Engineer: Which part of the target does the binder cover?

Analyst: The target is the Thioredoxin-like fold domain-containing protein from Gammaproteobacteria, and the covered surface has two parts. One is a helical stretch, V39 to V48, where greasy residues such as I43 and V47 sit beside the acidic D44. The other is a pair of loops, A10 to P14 and I51 to T54, with R52 supplying a positive charge. Every structure and every outcome we discuss is computed, not measured, so real binding could turn out differently.

Engineer: Here are the two sequences.

Target: MSDLIEIYSASHCPHCSAATERIRDWLADVDFELQRHNVLDDIDRAVVLGIRQTPALVINGRLVHQGPITEKHLQRLLTQQPWRD

Starting binder: SPEQRGIYEAHLEAGLRLVARGRLNMSADELRRQLLDVYREIARQVSDPAEFEQRFLARMLDILAAQYRQ

In silico complex, binder last:
């Protein structure tokens, strides 16, 4: 069963491309579905998720991180997998 | 420049305050539309759209979250 990873960005988010590339590289061997969304295209969902800045990382409908994403953030998230509790 | 950034920030805050204070009975759809109108008007004037967009998103989402709690 694959997890759904959603990356929320905006039109001029300088950190969002780097975050997307890191997630794609890190997940190359993992069974994930990856989707990109623009906050401006679905503002209601961004509000419900609690997003206040981009990039925002949403896994299985749960906001797990927002702001610049580092390699250490990704490693901790995939080790702890807080969205599976 | 710092002076130009200060002017853009003042325009953003003034526009957001007018929208937030204008209609307490405004629907979330109409509030979102007016906030995007403020965004587009100011975006034509800014030299750093990434910085403006980042500040606009945080403020807009806060305003809409307050609207949804009604």
């Amino acid at each position: 069963m694959s997890d759904l990873i959603e990356i929320y960005s905006a039109s001029h988010c300088p950190h969002c491309s780097a975050a997307t590339e890191r997630i794609r590289d890190w997940l190359a061997d993992v069974d994930f579905e990856l989707q990109r969304h623009n906050v401006l295209d679905d503002i209601d969902r961004a509000v419900v998720l609690g997003i206040r800045q981009t990039p925002a990382l949403v896994i299985n409908g749960r906001l797990v991180h927002q702001g610049p994403i580092t390699e250490k953030h990704l490693q901790r998230l995939l080790t702890q997998q807080p969205w599976r509790d | 420049s710092p002076e130009q950034r200060g002017i853009y920030e003042a325009h953003l805050e003034a526009g957001l305050r007018l929208v937030a204070r204008g209609r307490l009975n405004m629907s979330a759809d109409e509030l979102r539309r007016q906030l995007l109108d403020v965004y587009r008007e100011i975006a034509r004037q800014v030299s750093d759209p990434a910085e403006f967009e980042q500040r606009f998103l945080a403020r807009m989402l806060d305003i809409l979250a307050a609207q949804y709690r009604q």

Engineer: What holds the starting binder in place?

Analyst: In the model, mostly its helices 2 and 3. Binder R32 forms a salt bridge with target D44, L36 and M60 rest on I43, E53 hydrogen-bonds to the backbone of S11 and H12, L57 covers L40, L61 lies against I51 and R52, and D62 pairs with R52. Near the binder's end, Y68 hydrogen-bonds to D44. Binder D29 sits close to D44 with the same charge, which is a blemish.

Engineer: The first variant makes four changes: P to T at position 49, E to L at 53 and L to M at 61, all on helix 3, plus Y to I at 68 in the end loop. Which binds more strongly, it or the incumbent?

Analyst: Neither; they are predicted to be equivalent, so the incumbent stays. L53 keeps contact with target H12 but loses the hydrogen bonds to S11 and H12, and I68 keeps V47 but loses D44. T49 only grazes H12. Meanwhile M61 reaches I43, A46 and V47 while holding R52. The added greasy contact may offset the lost polar contact, though four changes together can't be separated.

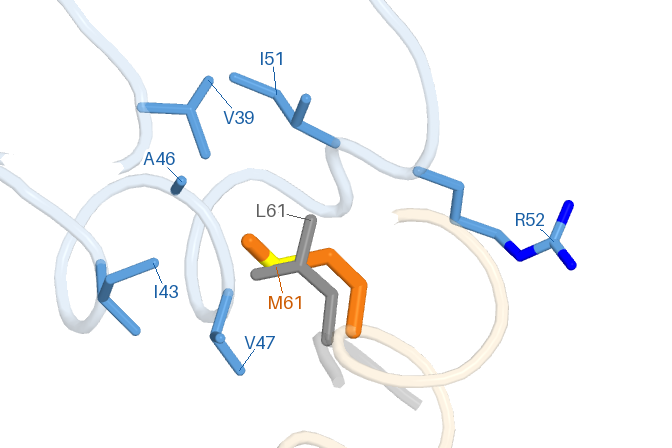
Close-up of L to M at position 61, old side chain gray and new one orange, with target residues V39, I43, A46, V47, I51 and R52 in blue. These views use one predicted model apiece and draw its polar contacts as dashes; the text goes by what most predictions agree on, which may be fewer bonds.

Engineer: Next, V to I at position 38 on helix 2, with L to M at 61. Is that likely to be harmful?

Analyst: No, it is predicted to be neutral, and the incumbent stays. Position 38 has no steady target contact before or after. M61 again trades I51 for I43, A46 and V47 and keeps R52, while binder L57 picks up R52 and Q53. L and M are both greasy and similar in size, which probably explains why the swap costs little.

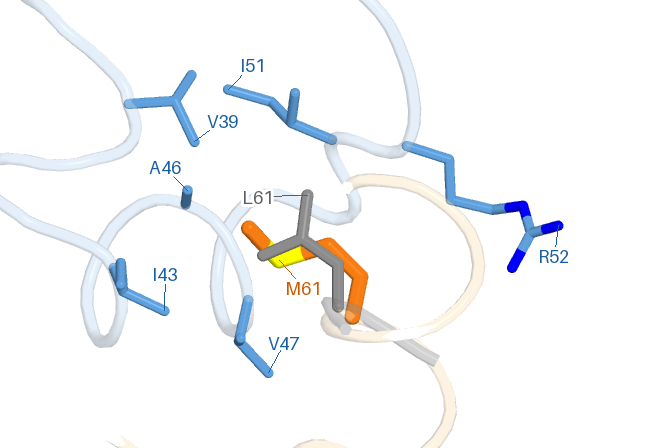
Close-up of L to M at position 61, with target residues V39, I43, A46, V47, I51 and R52.

Engineer: Now L to F at position 61 and D to E at 62, neighbors on helix 3. What's the effect?

Analyst: Negative, by prediction, so the incumbent stays. L61 had rested on target I51 and R52, and D62 had paired with R52. With both changes the model no longer places the binder confidently, so there are no new contacts to read. The E keeps the negative charge, so the bulkier, rigid F is the likelier problem, but this variant alone can't settle it.

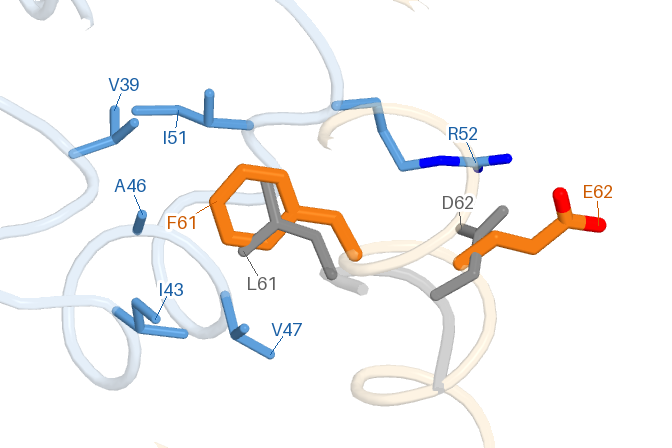
Close-up of L to F at position 61 and D to E at 62, with target residues V39, I43, A46, V47, I51 and R52.

Engineer: Keep D to E at 62, but make position 61 an A instead. What is the expected outcome?

Analyst: Likely comparable to the incumbent, which stays. A61 is smaller and keeps only R52, losing I51, and E62 makes just a glancing contact with R52 where D62 had a salt bridge. Elsewhere, binder L36 gains L40, Y68 gains V48, and D29 no longer crowds D44. Those shifts may compensate. Since E62 is tolerated here, suspicion about the previous variant leans further toward F61.

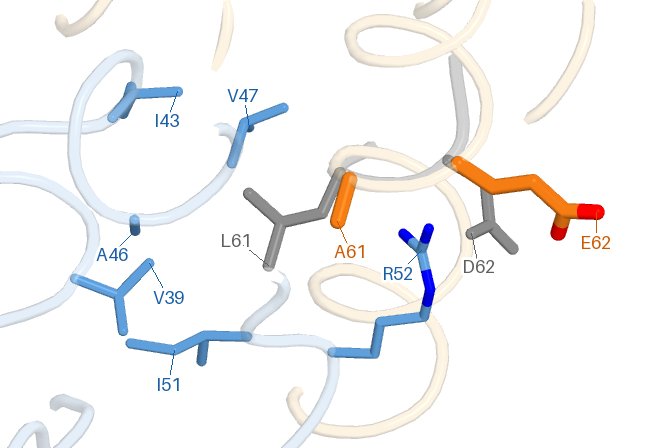
Close-up of L to A at position 61 and D to E at 62, with target residues V39, I43, A46, V47, I51 and R52.

Engineer: What about A to E at position 58, on helix 3, with L to F at 61? Which is stronger?

Analyst: The incumbent is predicted to bind more strongly, and it stays. A58 had only brushed target R52, and L61 had covered I51 and R52; now neither has a trustworthy position. An E near R52 should suit its charge, so F61 is again the more likely culprit, by inference from its size.

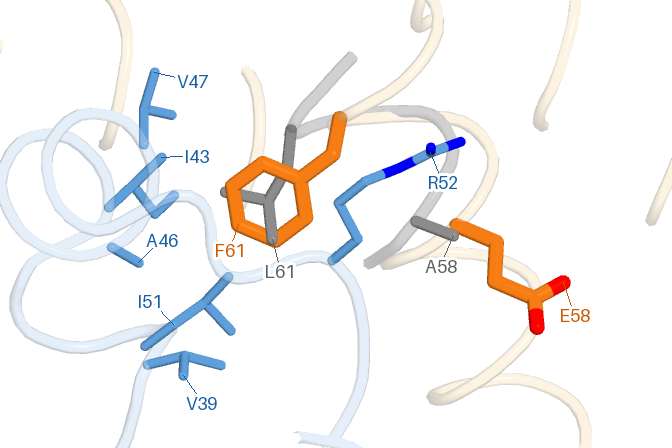
Close-up of L to F at position 61 and A to E at 58, with target residues V39, I43, A46, V47, I51 and R52.

Engineer: And A to V at 58 with L to W at 61? Is it likely to be harmful?

Analyst: Yes, and the predicted loss is large; the incumbent stays. The contacts of A58 and L61 with the target's I51 and R52 edge can't be traced in the new model. W is the largest side chain and V is bulkier than A, so crowding is a reasonable guess, but the two changes aren't separated.

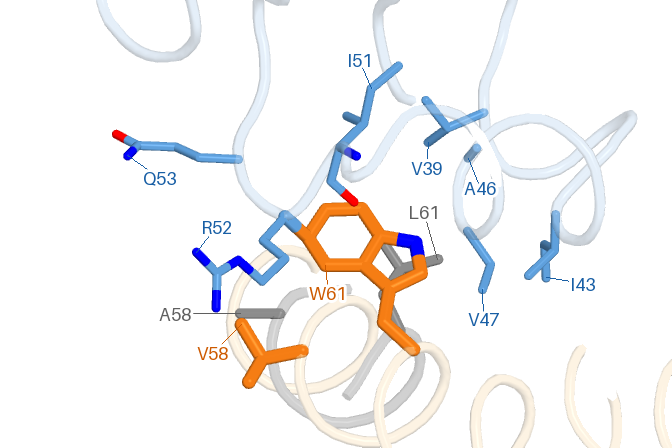
Close-up of L to W at position 61 and A to V at 58, with target residues V39, I43, A46, V47, I51, R52 and Q53.

Engineer: Now four changes around I43 and D44: R to Y at 32 and L to V at 36 on helix 2, M to R at 60 on helix 3, and Y to G at 68. The effect?

Analyst: Negative, and predicted to be strongly so; the incumbent stays. Before, R32 paired with D44 and touched I43, L36 and M60 covered I43, and Y68 bonded to D44 and touched V47. The variant has no dependable placement. It removes one positive charge near D44, puts another where grease met I43, and strips the side chain from 68. Any of these could hurt.

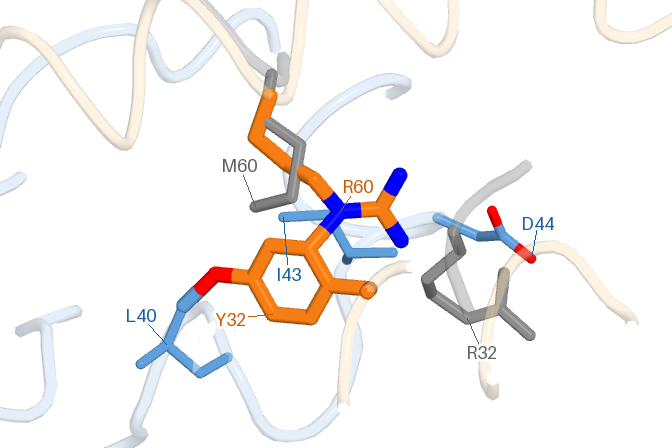
Close-up of R to Y at position 32 and M to R at 60, with target residues L40, I43 and D44.

Engineer: Next, R to E at position 59 with L to M at 61, both on helix 3. What is the expected outcome?

Analyst: Likely comparable to the incumbent, which stays. Position 59 has no steady contact with the target either way, so reversing its charge probably matters little to the interface. M61 makes the same trade as before: I51 for I43, A46 and V47, with R52 kept.

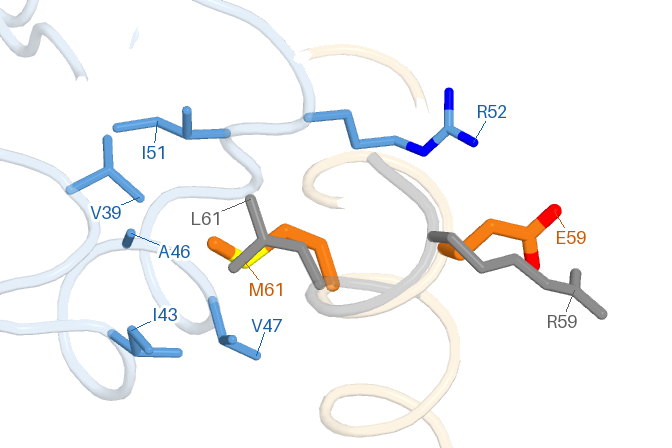
Close-up of L to M at position 61 and R to E at 59, with target residues V39, I43, A46, V47, I51 and R52.

Engineer: Then L to V at 24 in a loop, A to R at 58, L to M at 61 and D to E at 62. Which is stronger?

Analyst: Neither; the two are predicted to be level, and the incumbent stays. Position 24 never touches the target steadily. R58 only grazes R52, as A58 did, and E62 gives up the salt bridge with R52 for a light touch. M61's wider greasy contact may balance that loss.

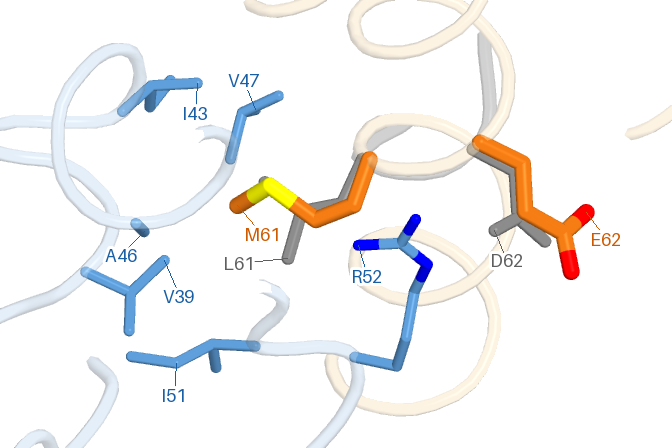
Close-up of L to M at position 61 and D to E at 62, with target residues V39, I43, A46, V47, I51 and R52.

Engineer: Four more: D to W at 29 on helix 2, then L to Q at 57, A to G at 58 and L to M at 61 on helix 3. Is that harmful?

Analyst: Yes, it is predicted to be severely harmful, and the incumbent stays. D29 had sat near D44, L57 had covered L40, and A58 had brushed R52; the new model fixes none of them reliably. M61 is tolerated in other company, so the blame probably lies with the other three. Polar Q in place of greasy L57 is a plausible cause, but unproven.

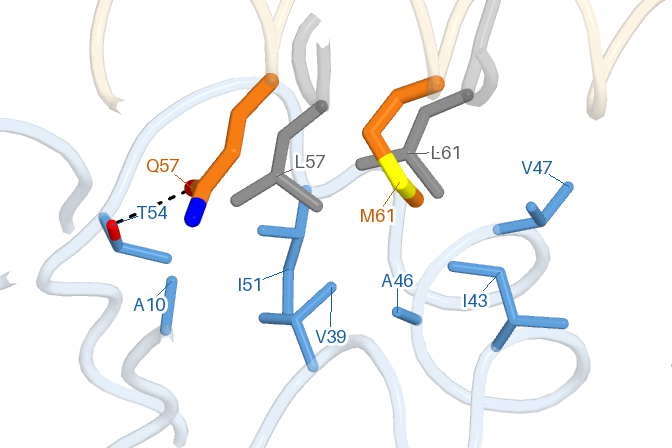
Close-up of L to M at position 61 and L to Q at 57, with target residues A10, V39, I43, A46, V47, I51 and T54.

Engineer: Now Q to H at 54 and L to M at 64, both on helix 3. The effect?

Analyst: Positive, by prediction, so this variant becomes the incumbent. H54 grazes T54 where Q54 grazed Q53, and M64 settles on I43 where L64 had only brushed I43 and V47. Helix 1 now joins in: binder I7 meets H12, H11 meets L40 and A14 meets I43. R32 loses I43 and its salt bridge with D44, and D29 moves clear of D44. The extra greasy contact may outweigh the lost bridge, but neither change earns sole credit.

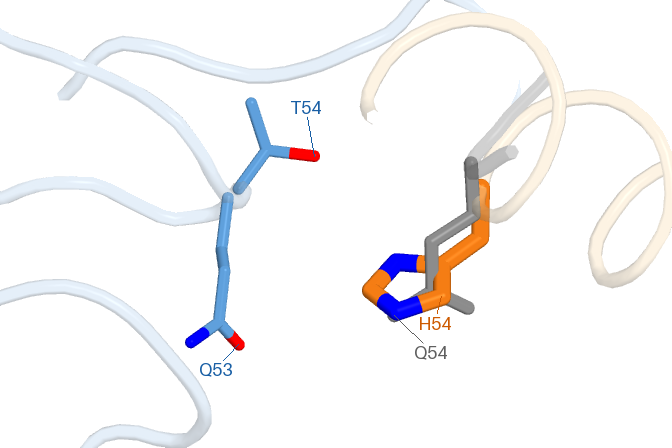
Close-up of Q to H at position 54, with target residues Q53 and T54.

Engineer: On that incumbent, L to A at 36 and H back to Q at 54. What is the expected outcome?

Analyst: Likely impaired, by a wide margin; the incumbent stays. The contacts don't explain this well: L36 no longer touches the target steadily, and H54 only grazes T54. The new model gives no reliable placement. Perhaps L36 supports the binder's own packing, which a small A would weaken.

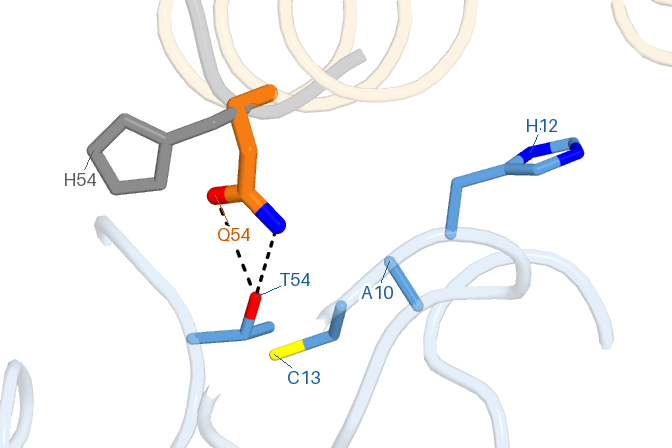
Close-up of H to Q at position 54, with target residues A10, H12, C13 and T54.

Engineer: Next, all on helix 3: A to S at 50, H to L at 54, L to Y at 61 and A to Y at 65. Which is stronger?

Analyst: The incumbent, by a large predicted margin, and it stays. A50 had rested on P14, L61 on I51 and R52, while H54 and A65 made only light contacts. None can be located with confidence afterwards. Two bulky Y residues replacing smaller ones may crowd this face, though S50 and L54 can't be cleared.

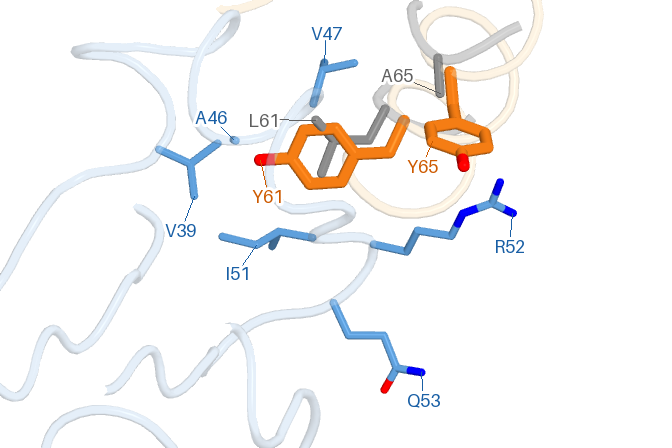
Close-up of L to Y at position 61 and A to Y at 65, with target residues V39, A46, V47, I51, R52 and Q53.

Engineer: What about L to W at 18 on helix 1, with L to D at 61? Is it harmful?

Analyst: Yes, predicted to be very harmful; the incumbent stays. L18 had covered I43 and L61 had covered I51 and R52, and both contacts drop out of any trustworthy model. D could attract R52 by charge, but it also removes grease beside I51. W18 may simply be too large. The two effects stay tangled.

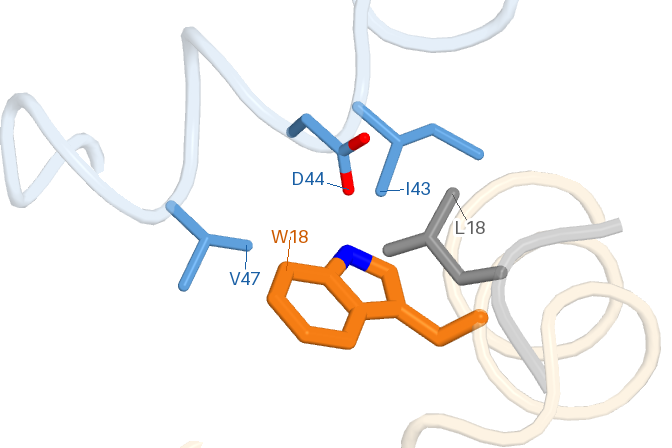
Close-up of L to W at position 18, with target residues I43, D44 and V47.

Engineer: Now A to E at 10 on helix 1, L to M at 61, M back to L at 64, and Q to N at 70 in the end loop. The effect?

Analyst: Positive, as predicted, so this becomes the incumbent. M61 spreads over I43, A46, V47 and R52, and L64 holds I43 and V47. E10 only grazes S11 and L40, and position 70 has no steady contact. Binder R21 gains a salt bridge with D44, A14 gains L40 and H54 gains Q53, while E53 loses its bond to H12 and L57 loses A10 and V39. Broader greasy cover plus a matched charge may explain the gain, which belongs to the set.

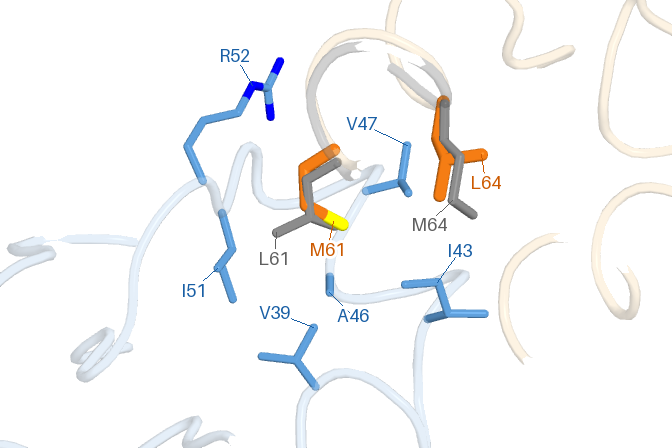
Close-up of L to M at position 61 and M to L at 64, with target residues V39, I43, A46, V47, I51 and R52.

Engineer: From there, Q to L at 4 on helix 1 and H to Q at 54. What is the expected outcome?

Analyst: Likely improved, so this variant takes over as the incumbent. Q54 hydrogen-bonds to T54, both its side chain and its backbone, where H54 had rested on Q53. A50 loses H12. Position 4 has no steady target contact. Polar Q suits polar T54, which may be the reason, but L4 can't be ruled out as a contributor.

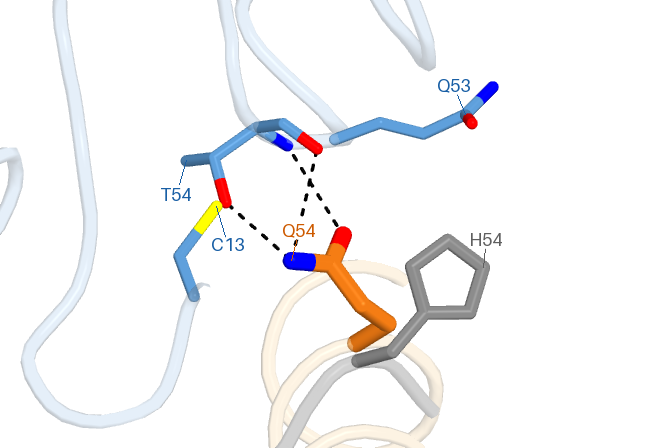
Close-up of H to Q at position 54, with target residues C13, Q53 and T54.

Engineer: Next, E to A at 10 and H to F at 11, both on helix 1. Which is stronger?

Analyst: Neither; they are predicted to be equal, and the incumbent stays. A10 still grazes L40 but loses S11, and F11 keeps L40 covered as H11 did. E53 regains a bond to H12, and L57 adds R52. E10's contact was slight to begin with, so losing it probably costs little.

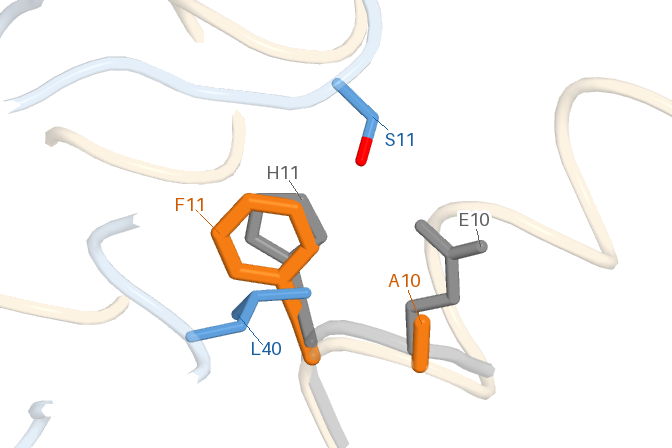
Close-up of H to F at position 11 and E to A at 10, with target residues S11 and L40.

Engineer: Then A to E at 50 and M back to L at 61. Is that harmful?

Analyst: No, it is predicted to be neutral, and the incumbent stays. E50 still rests on P14. L61 keeps I43 and R52 and regains I51, but gives up A46 and V47. Both L and M offer grease of similar size, which fits the small difference.

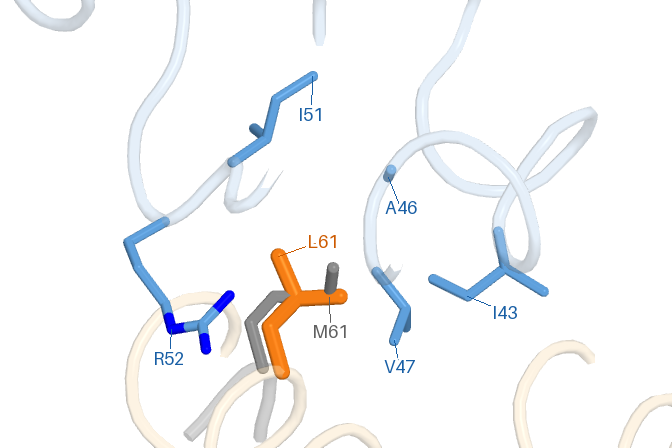
Close-up of M to L at position 61, with target residues I43, A46, V47, I51 and R52.

Engineer: And A to H at 50 with D to Y at 62? The effect?

Analyst: Neutral, by prediction; the incumbent stays. H50 hydrogen-bonds to the backbone of H12 and touches C13 and P14. Y62 lies against R52 but gives up D62's salt bridge, and M61 adds I51. The new polar contact may make up for the lost charge pair.

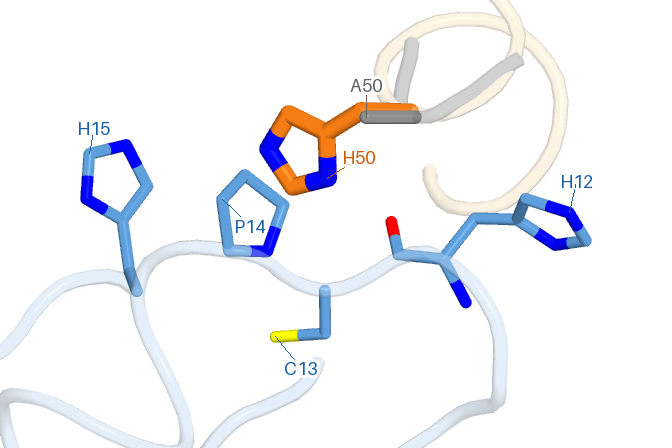
Close-up of A to H at position 50, with target residues H12, C13, P14 and H15.

Engineer: So which design ranks best overall?

Analyst: The one carrying L4, E10, M61 and N70, with positions 54 and 64 back to their original Q and L. It is predicted to bind far more strongly than the start.

Final binder: SPELRGIYEEHLEAGLRLVARGRLNMSADELRRQLLDVYREIARQVSDPAEFEQRFLARMMDILAAQYRN

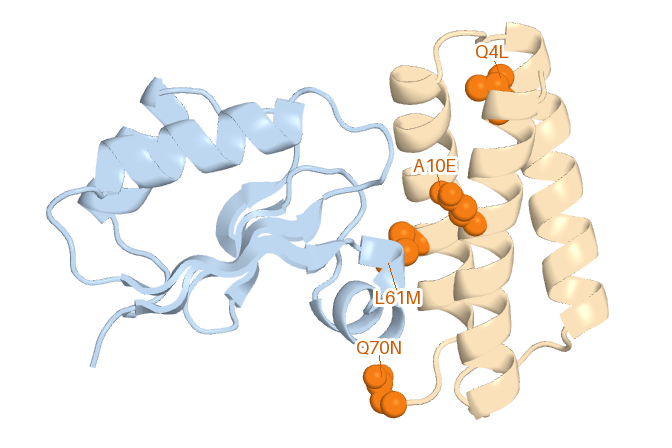
The whole final complex, target pale blue and binder pale orange, with the side chains that differ from the start as orange spheres.

Engineer: What does this target want from a binder?

Analyst: The predictions favor greasy side chains over I43, V47 and L40: L18 and A14 on helix 1, and M61 and L64 on helix 3. Position 61 accepts L, M or even A with little predicted change, but every variant with F, W, Y or D there does worse. Each has a companion change, so avoiding bulk or charge at 61 is a strong suspicion, not proof. L57 also looks worth keeping greasy.

Polar partners suit the edges. Q54 matches T54, E53 reaches the backbone of S11 and H12, Y68 bonds to D44, and D62 answers R52. Yet variants losing the contacts of 53, 62 or 68 sometimes tie, so no single one looks indispensable. Position 50, beside P14, tolerates A, E or H.

Treat L18, L36 and L57 cautiously: changes there appear only in variants with large predicted losses, always alongside others. And M61 mostly ties when it arrives with minor changes, so the final gain is best read as the work of the combination, not one residue.